The target is general odorant-binding protein 19a from Drosophila melanogaster.

Target sequence: GVTEEQMWSAGKLMRDVCLPKYPKVSVEVADNIRNGDIPNSKDTNCYINCILEMMQAIKKGKFQLESTLKQMDIMLPDSYKDEYRKGINLCKDSTVGLKNAPNCDPAHALLSCLKNNIKVFVFP

Starting minibinder sequence: SEEEIIEEGKRLLYDYLKEEGVDEEDIEEQLAVFEVVFKKYSELTGLPPEFVKQFLMNVFEASGLTPEELLKIIEKQ

Predicted complex (target, then binder):
Amino acid sequence: GVTEEQMWSAGKLMRDVCLPKYPKVSVEVADNIRNGDIPNSKDTNCYINCILEMMQAIKKGKFQLESTLKQMDIMLPDSYKDEYRKGINLCKDSTVGLKNAPNCDPAHALLSCLKNNIKVFVFP
Amino acid sequence: SEEEIIEEGKRLLYDYLKEEGVDEEDIEEQLAVFEVVFKKYSELTGLPPEFVKQFLMNVFEASGLTPEELLKIIEKQ
């Protein structure tokens, strides 16, 4: 697994690509999301969706369970992996029924579920 | 090998840029920058080369950014 510094470096690119695409999402709001304060608005949800799509965790509003598990094994320090694997599995159905929902609702549902089920929450 | 993975990444990027209508000379320039981006991101993150290849292709396709534009983002900190 990677170090914590490497983990955050990997996430920084995703944030730096996605944040400019959503000008109504301020740096302060993005920092709040990183810390687990996850609002429910179109702009913030779609910002989150941009990052989750780059991680291949969501595709066309559908949670990609196997891809997510594989990538977390690669992108996380070893000490984070067991808790994340459990939390990800607890959230496997979080986007069910939301595939065609507007406002990037699947991204909000998935990240909110992960935040509630993972003690050491990390997001770029 | 990392070199083989980089060359596959260049092939994928070439095909993508050609479909987008980019002139051959401009494509070759972007392929050279892709290798720079690949090496910088790999160094910063410690991620496996195959993962870096697929991730960078996802970024280009999803964002519409060129390797040159992505390099500027990486270097801005």
């Amino acid at each position: 697994g990677v170090t914590e510094e490497q983990m955050w470096s990997a996430g920084k690119l995703m944030r730096d690509v996605c944040l400019p695409k959503y000008p109504k999402v301020s740096v302060e709001v993005a920092d709040n999301i990183r810390n687990g304060d996850i609002p429910n608005s179109k702009d913030t949800n779609c910002y989150i969706n941009c990052i989750l799509e780059m991680m291949q965790a969501i595709k066309k509003g559908k949670f990609q369970l196997e891809s997510t598990l594989k990538q977390m094994d690669i992108m996380l320090p070893d000490s984070y992996k067991d808790e994340y694997r459990k939390g990800i599995n607890l959230c496997k159905d979080s986007t069910v029924g939301l595939k065609n929902a507007p406002n990037c609702d699947p991204a909000h549902a998935l990240l909110s579920c992960l935040k509630n089920n993972i003690k050491v929450f990390v997001f770029p | 090998s990392e070199e083989e993975i980089i060359e596959e990444g260049k092939r994928l990027l070439y095909d993508y840029l050609k479909e987008e209508g980019v002139d051959e000379e401009d494509i070759e320039e972007q392929l050279a920058v892709f290798e720079v981006v690949f090496k910088k991101y790999s160094e910063l993150t410690g991620l496996p080369p195959e993962f870096v290849k697929q991730f960078l292709m996802n970024v280009f396709e999803a964002s519409g950014l060129t390797p040159e534009e992505l390099l500027k983002i990486i270097e801005k900190q």

All structures and effects on binding described here are computed predictions, plausible but not measured.

The first variant combined Pro48→Val and Phe55→Tyr. Binder Pro48 had rested on target Ile74, and Phe55 on target Leu13, Met14 and Met54. The edits made predicted binding much weaker, so the starting design remained the current lead. The valine only grazed Ile74, and the tyrosine lost Leu13. Its hydroxyl may have suited this nonpolar patch poorly.

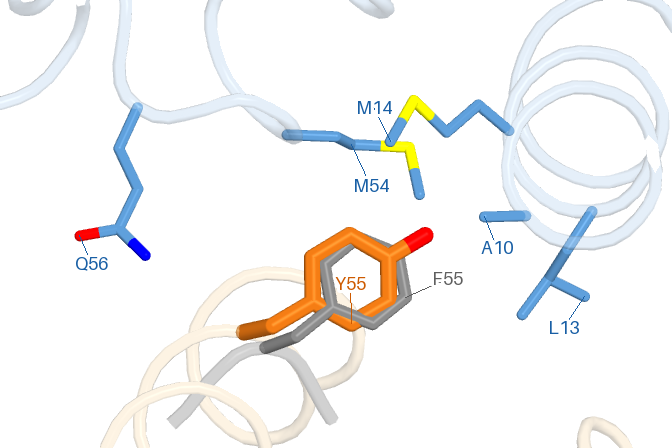
Phe55→Tyr near target Leu13, Met14 and Met54, with the old side chain gray, the new one orange and target residues blue. Only one of the repeated predictions is pictured each time, with dashes for its possible hydrogen bonds; the text follows the consensus of the predictions, so the two can differ.

Consider Leu44→Ala, Thr45→Gln and Asn58→Thr. Leu44 had brushed target Gln6 and Ser9, Thr45 had lain against target Ser9 and Ala10, and Asn58 against target Gln56. Relative to the current lead, predicted affinity was greatly lowered. The binder shifted, and although Thr58 hydrogen-bonded to target Gln56, positions 44 and 45 kept little contact. Loosening the second helix may have outweighed the new bond.

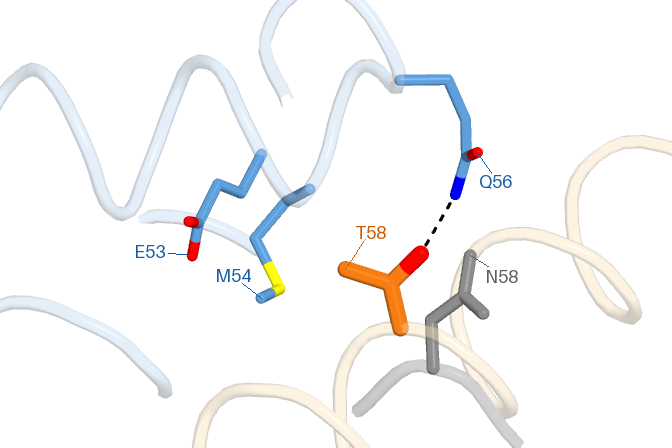
Asn58→Thr beside target Glu53, Met54 and Gln56.

Thr45→Phe and Ser63→Arg replaced the same threonine and a serine that skimmed target Val17 and Lys21. When they entered the binder, modelled affinity fell. The binder again shifted, and Phe45 made only glancing contacts. Arg63 formed a salt bridge with target Glu53 but approached target Lys21, whose like charge possibly offset that gain.

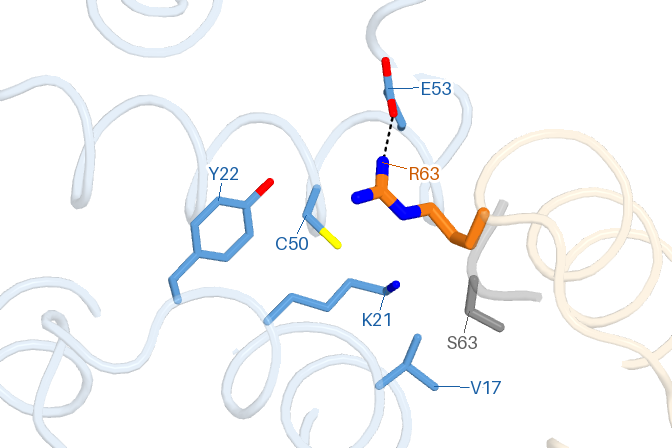
Ser63→Arg among target Lys21, Cys50 and Glu53.

Thr45→Asn and Asn58→Gln came with Leu65→Asp and Ile73→Asn, at sites touching target Ser9 and Ala10, Gln56, Val17 and Asp16, respectively. With these swapped in, the design ended up a weaker predicted binder. In a shifted pose, Asn45 and Gln58 hydrogen-bonded to target Ser9 and the Glu53 backbone, but Asp65 and Asn73 disengaged. The new bonds probably did not repay the lost packing.

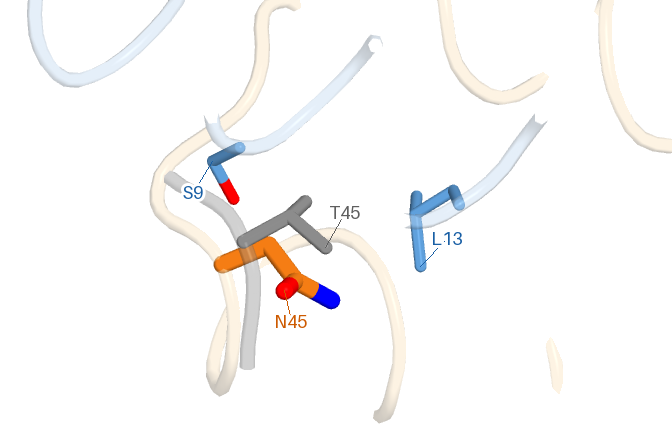
Thr45→Asn near target Ser9 and Leu13, with the old binder laid onto the new pose.

Glu29→Lys, away from the interface, accompanied Phe51→Thr and Phe55→Leu in the third helix. Phe51 had covered target Gln71, Ile74 and Met75, and Phe55 the patch around target Met14. The edits made predicted binding much stronger, and this variant became the current lead. Thr51 hydrogen-bonded to the backbone of target Ile74, while Leu55 nestled among target Ala10, Leu13, Met14 and Met75. Binder Tyr41 moved its hydrogen bond from the target backbone at Ala10 to Ser9, and the Gly46 backbone bonded to target Gln6. Smaller side chains plausibly seated the helix better, though no edit was tested alone.

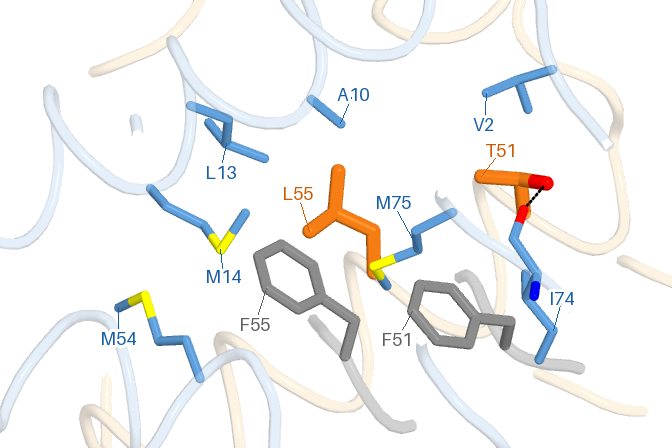
Phe55→Leu and Phe51→Thr against target Ala10, Leu13, Met14, Ile74 and Met75.

Consider next Arg11→Lys and Gln54→Asn. Only Gln54 had touched the target, at Gln71 and Ile74. Predicted affinity was neither appreciably raised nor lowered, and the edits were not kept. Asn54 hydrogen-bonded to target Gln71 while binder Thr51 lost its hydrogen bond, perhaps an even trade.

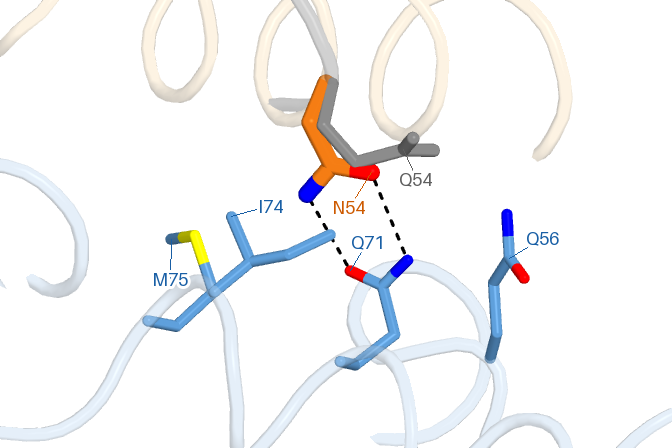
Gln54→Asn beside target Gln71 and Ile74.

Gln54→Asn returned with Leu47→Met, at a loop site touching target Gln6, and Lys53→Gly, at a site without steady contact. When these went in, computed affinity held, and the current lead stayed. Met47 also reached target Ser9 and Ala10, but neighbouring binder residues lost contacts, which may have cancelled the gain. The same exchange of hydrogen bonds recurred.

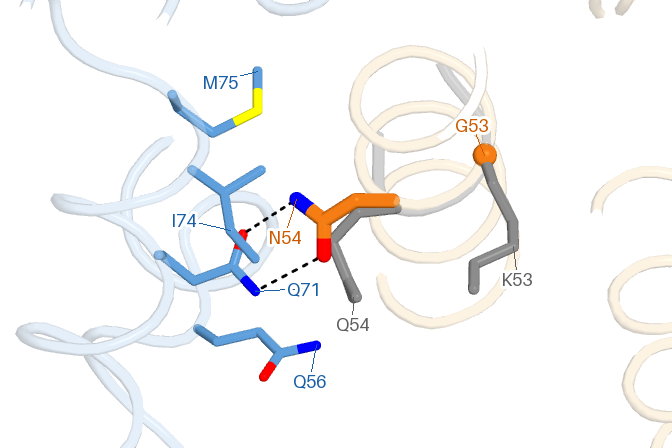
Gln54→Asn and Lys53→Gly, with target Gln56, Gln71 and Ile74.

Thr51→Phe and Leu55→Val altered the residues on target Ile74 and the Leu13 patch, while Ser63→Leu and Ile73→Val altered light contacts around target Val17. Swapping them in left a much weaker predicted binder. Phe51 made broad contact, and Leu63 and Val73 both packed against the target, but Val55 scarcely reached it. Valine was probably too short, and the restored ring may have contributed.

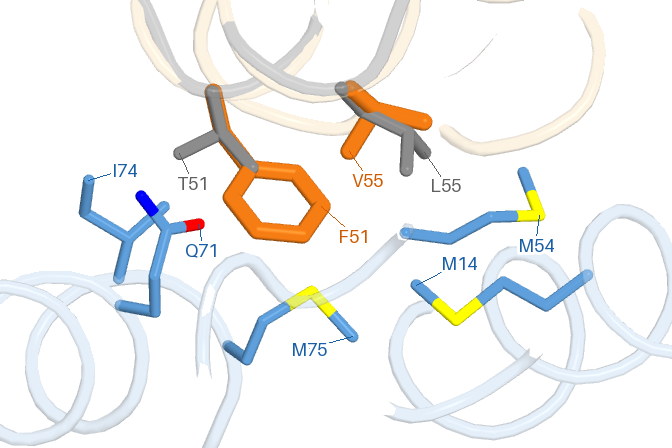
Thr51→Phe and Leu55→Val near target Met14, Ile74 and Met75, with the old binder laid onto the new pose.

Glu28→Gln and Pro67→Ala, both outside the interface, joined Gln54→Asn opposite target Gln71 and Ile74. They made predicted binding essentially no different and were dropped. Asn54 again bonded to target Gln71 as Thr51 released target Ile74, suggesting another balanced exchange.

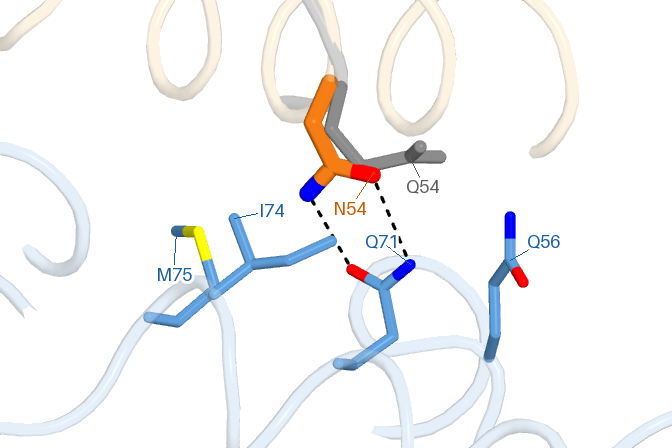
Gln54→Asn facing target Gln71, Ile74 and Met75.

Take Gly46→Gln and Leu55→Met. The glycine backbone had bonded to target Gln6, and the leucine had filled the nonpolar patch. Relative to the current lead, expected affinity was lowered. Both new residues kept the same partners, although binder Tyr41 and Thr51 lost their bonds to the target backbone. Methionine's flexibility, or the loss of glycine's freedom in the loop, could have been responsible.

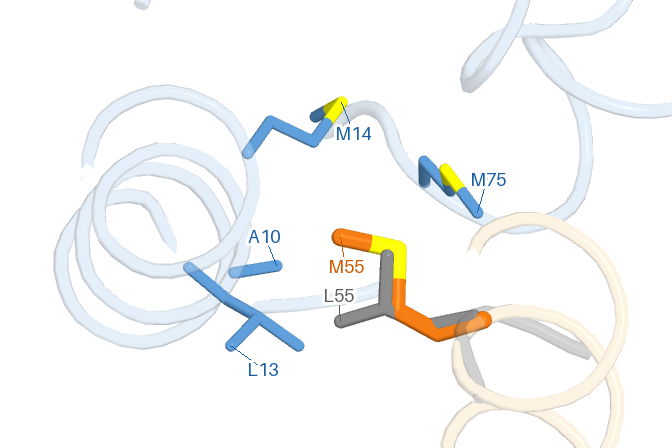
Leu55→Met among target Ala10, Leu13, Met14 and Met75.

Another variant carried Val37→Ala, Leu47→Met, Gln54→Asn and Leu65→Ile. Val37 had lacked steady contact, Leu47 had touched target Gln6, Gln54 target Gln71 and Ile74, and Leu65 target Val17. When these entered the binder, predicted affinity rose, and all four were carried forward. Met47 and Ile65 kept their predecessors' partners, while binder Asn54, Tyr41 and the Ser63 backbone gained hydrogen bonds to target Gln71, the Ala10 backbone and Lys21, respectively. Since Met47 and Asn54 had appeared together without benefit, Ala37, Ile65 or the combination probably mattered, but the contacts do not say which.

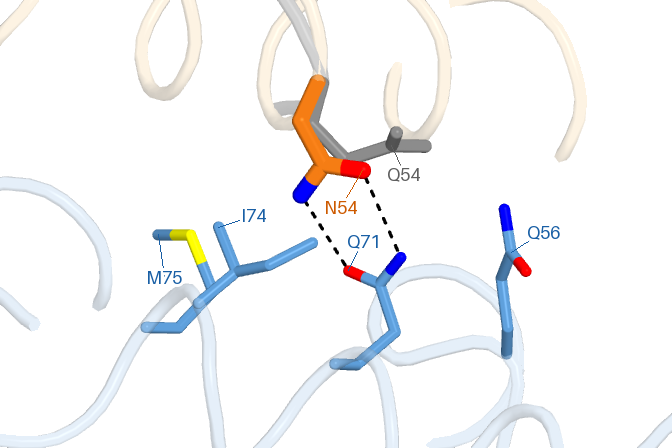
Gln54→Asn near target Gln56, Gln71 and Ile74.

Met47→Leu, Thr51→Ile, Val52→Leu and Asn54→His followed. Met47 had touched target Gln6, Thr51 target Val2, Ile74 and Met75, and Asn54 target Gln71 and Ile74; Val52 had no steady partner. With these swaps, the design ended up a weaker predicted binder. His54 kept the bond to target Gln71 but lost Ile74, Ile51 lost target Val2, and binder Tyr41 lost its hydrogen bonds. Added bulk along the third helix may have disturbed the fit.

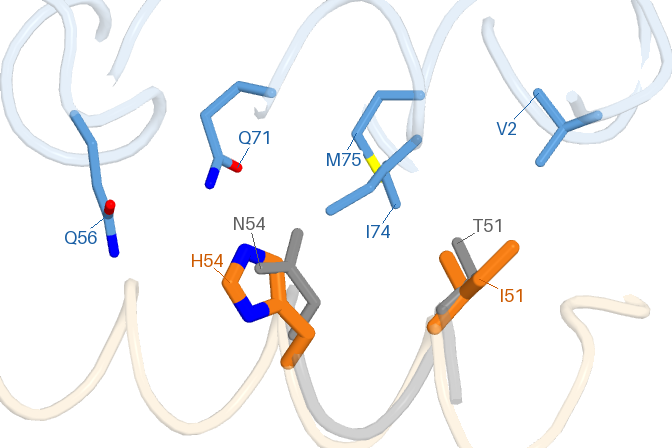
Thr51→Ile and Asn54→His with target Val2, Gln71, Ile74 and Met75.

Ile73→Thr and Gln77→Tyr changed the binder's C-terminal end. Ile73 had leaned on target Asp16 and Val17, while Gln77 had touched target Lys12 and bonded to Asp16. The pair made predicted binding slightly stronger and passed into the current lead. Thr73 made only faint contact, but Tyr77 kept the hydrogen bond and lay against both target Lys12 and Asp16. Its ring may have narrowly repaid the lost isoleucine packing.

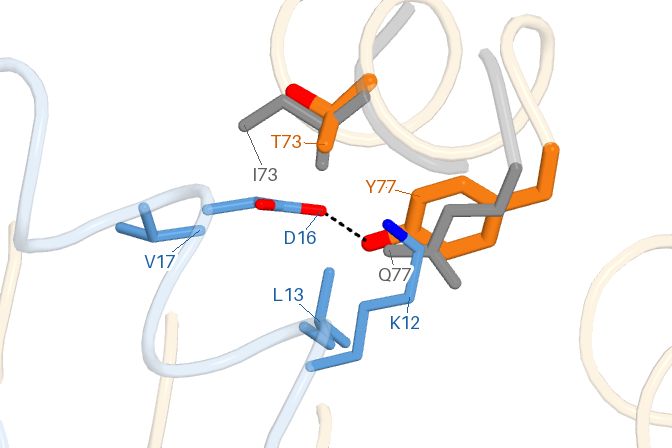
Gln77→Tyr and Ile73→Thr along target Lys12, Leu13, Asp16 and Val17.

Consider Tyr41→Trp, Gly46→Tyr, Asn54→Ser and Asn58→Phe. All the old residues had hydrogen-bonded to the target: Tyr41 to its Ser9 backbone, Gly46 to its Gln6, Asn54 to its Gln71, and Asn58 to its Gln56, Gln71 and Met54 backbone. Modelled affinity was sharply lowered. Of these bonds, only the one from the backbone at position 46 survived. Trp41 and Phe58 packed against the target, but apparently could not replace the polar network.

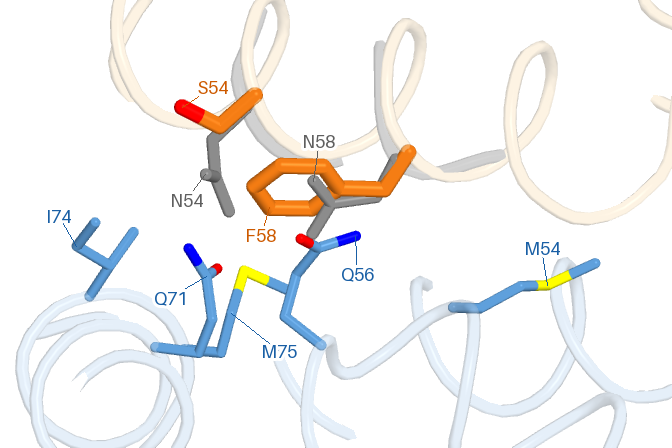
Asn58→Phe and Asn54→Ser near target Met54, Gln56 and Gln71.

Leu55→Met, Asn58→Ser, Val59→Ala and Tyr77→Met replaced the leucine on the nonpolar patch, the asparagine in that network, a valine on target Val17 and Met54, and the tyrosine on target Lys12 and Asp16. When they went in, predicted affinity fell steeply. Met55 lost target Ala10 and Leu13, and neither Ser58 nor Met77 formed hydrogen bonds, although Ala59 kept its partners. Polar and nonpolar losses probably compounded.

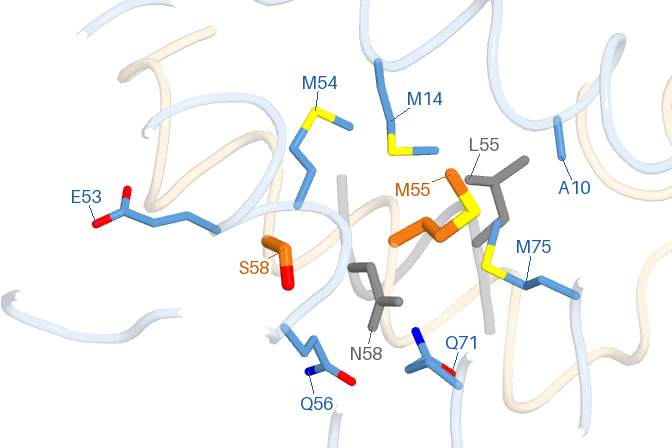
Leu55→Met and Asn58→Ser among target Met14, Met54, Gln56 and Met75.

The best design, predicted to bind far more strongly than the start, carried Glu29→Lys, Val37→Ala, Leu47→Met, Phe51→Thr, Gln54→Asn, Phe55→Leu, Leu65→Ile, Ile73→Thr and Gln77→Tyr.

Final sequence: SEEEIIEEGKRLLYDYLKEEGVDEEDIEKQLAVFEVAFKKYSELTGMPPETVKNLLMNVFEASGITPEELLKTIEKY

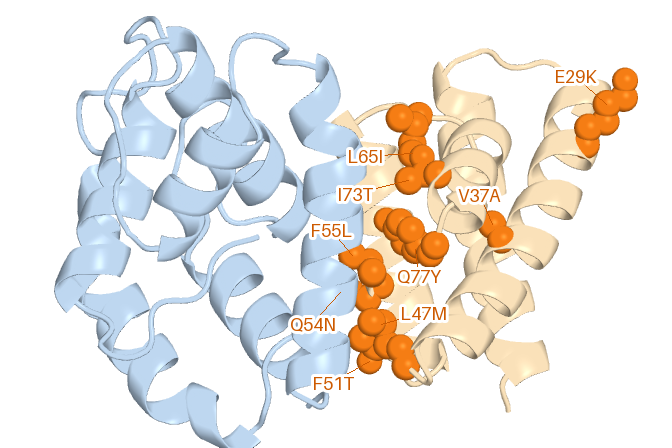
The final complex, with the target pale blue, the binder pale orange and side chains that differ from the start as orange spheres.

Because edits always came in groups, preferences at single positions remain inferences. The predictions favor modest side chains over the target's nonpolar surface: binder Leu55 against target Ala10, Leu13 and Met75, Thr51 against target Ile74 and Met75, and aliphatic residues at 59 and 65 against target Val17. Around these they favor hydrogen bonds, from Asn54 and Asn58 to the target's Gln56 and Gln71 region, from Tyr41 to the target backbone, from the Gly46 backbone to target Gln6 and, more tentatively, from Tyr77 to target Asp16. They disfavor variants with bulk at binder position 51, aromatic, shorter or more flexible residues at 55, a charge at 65, or replacements for Thr45 or Asn58.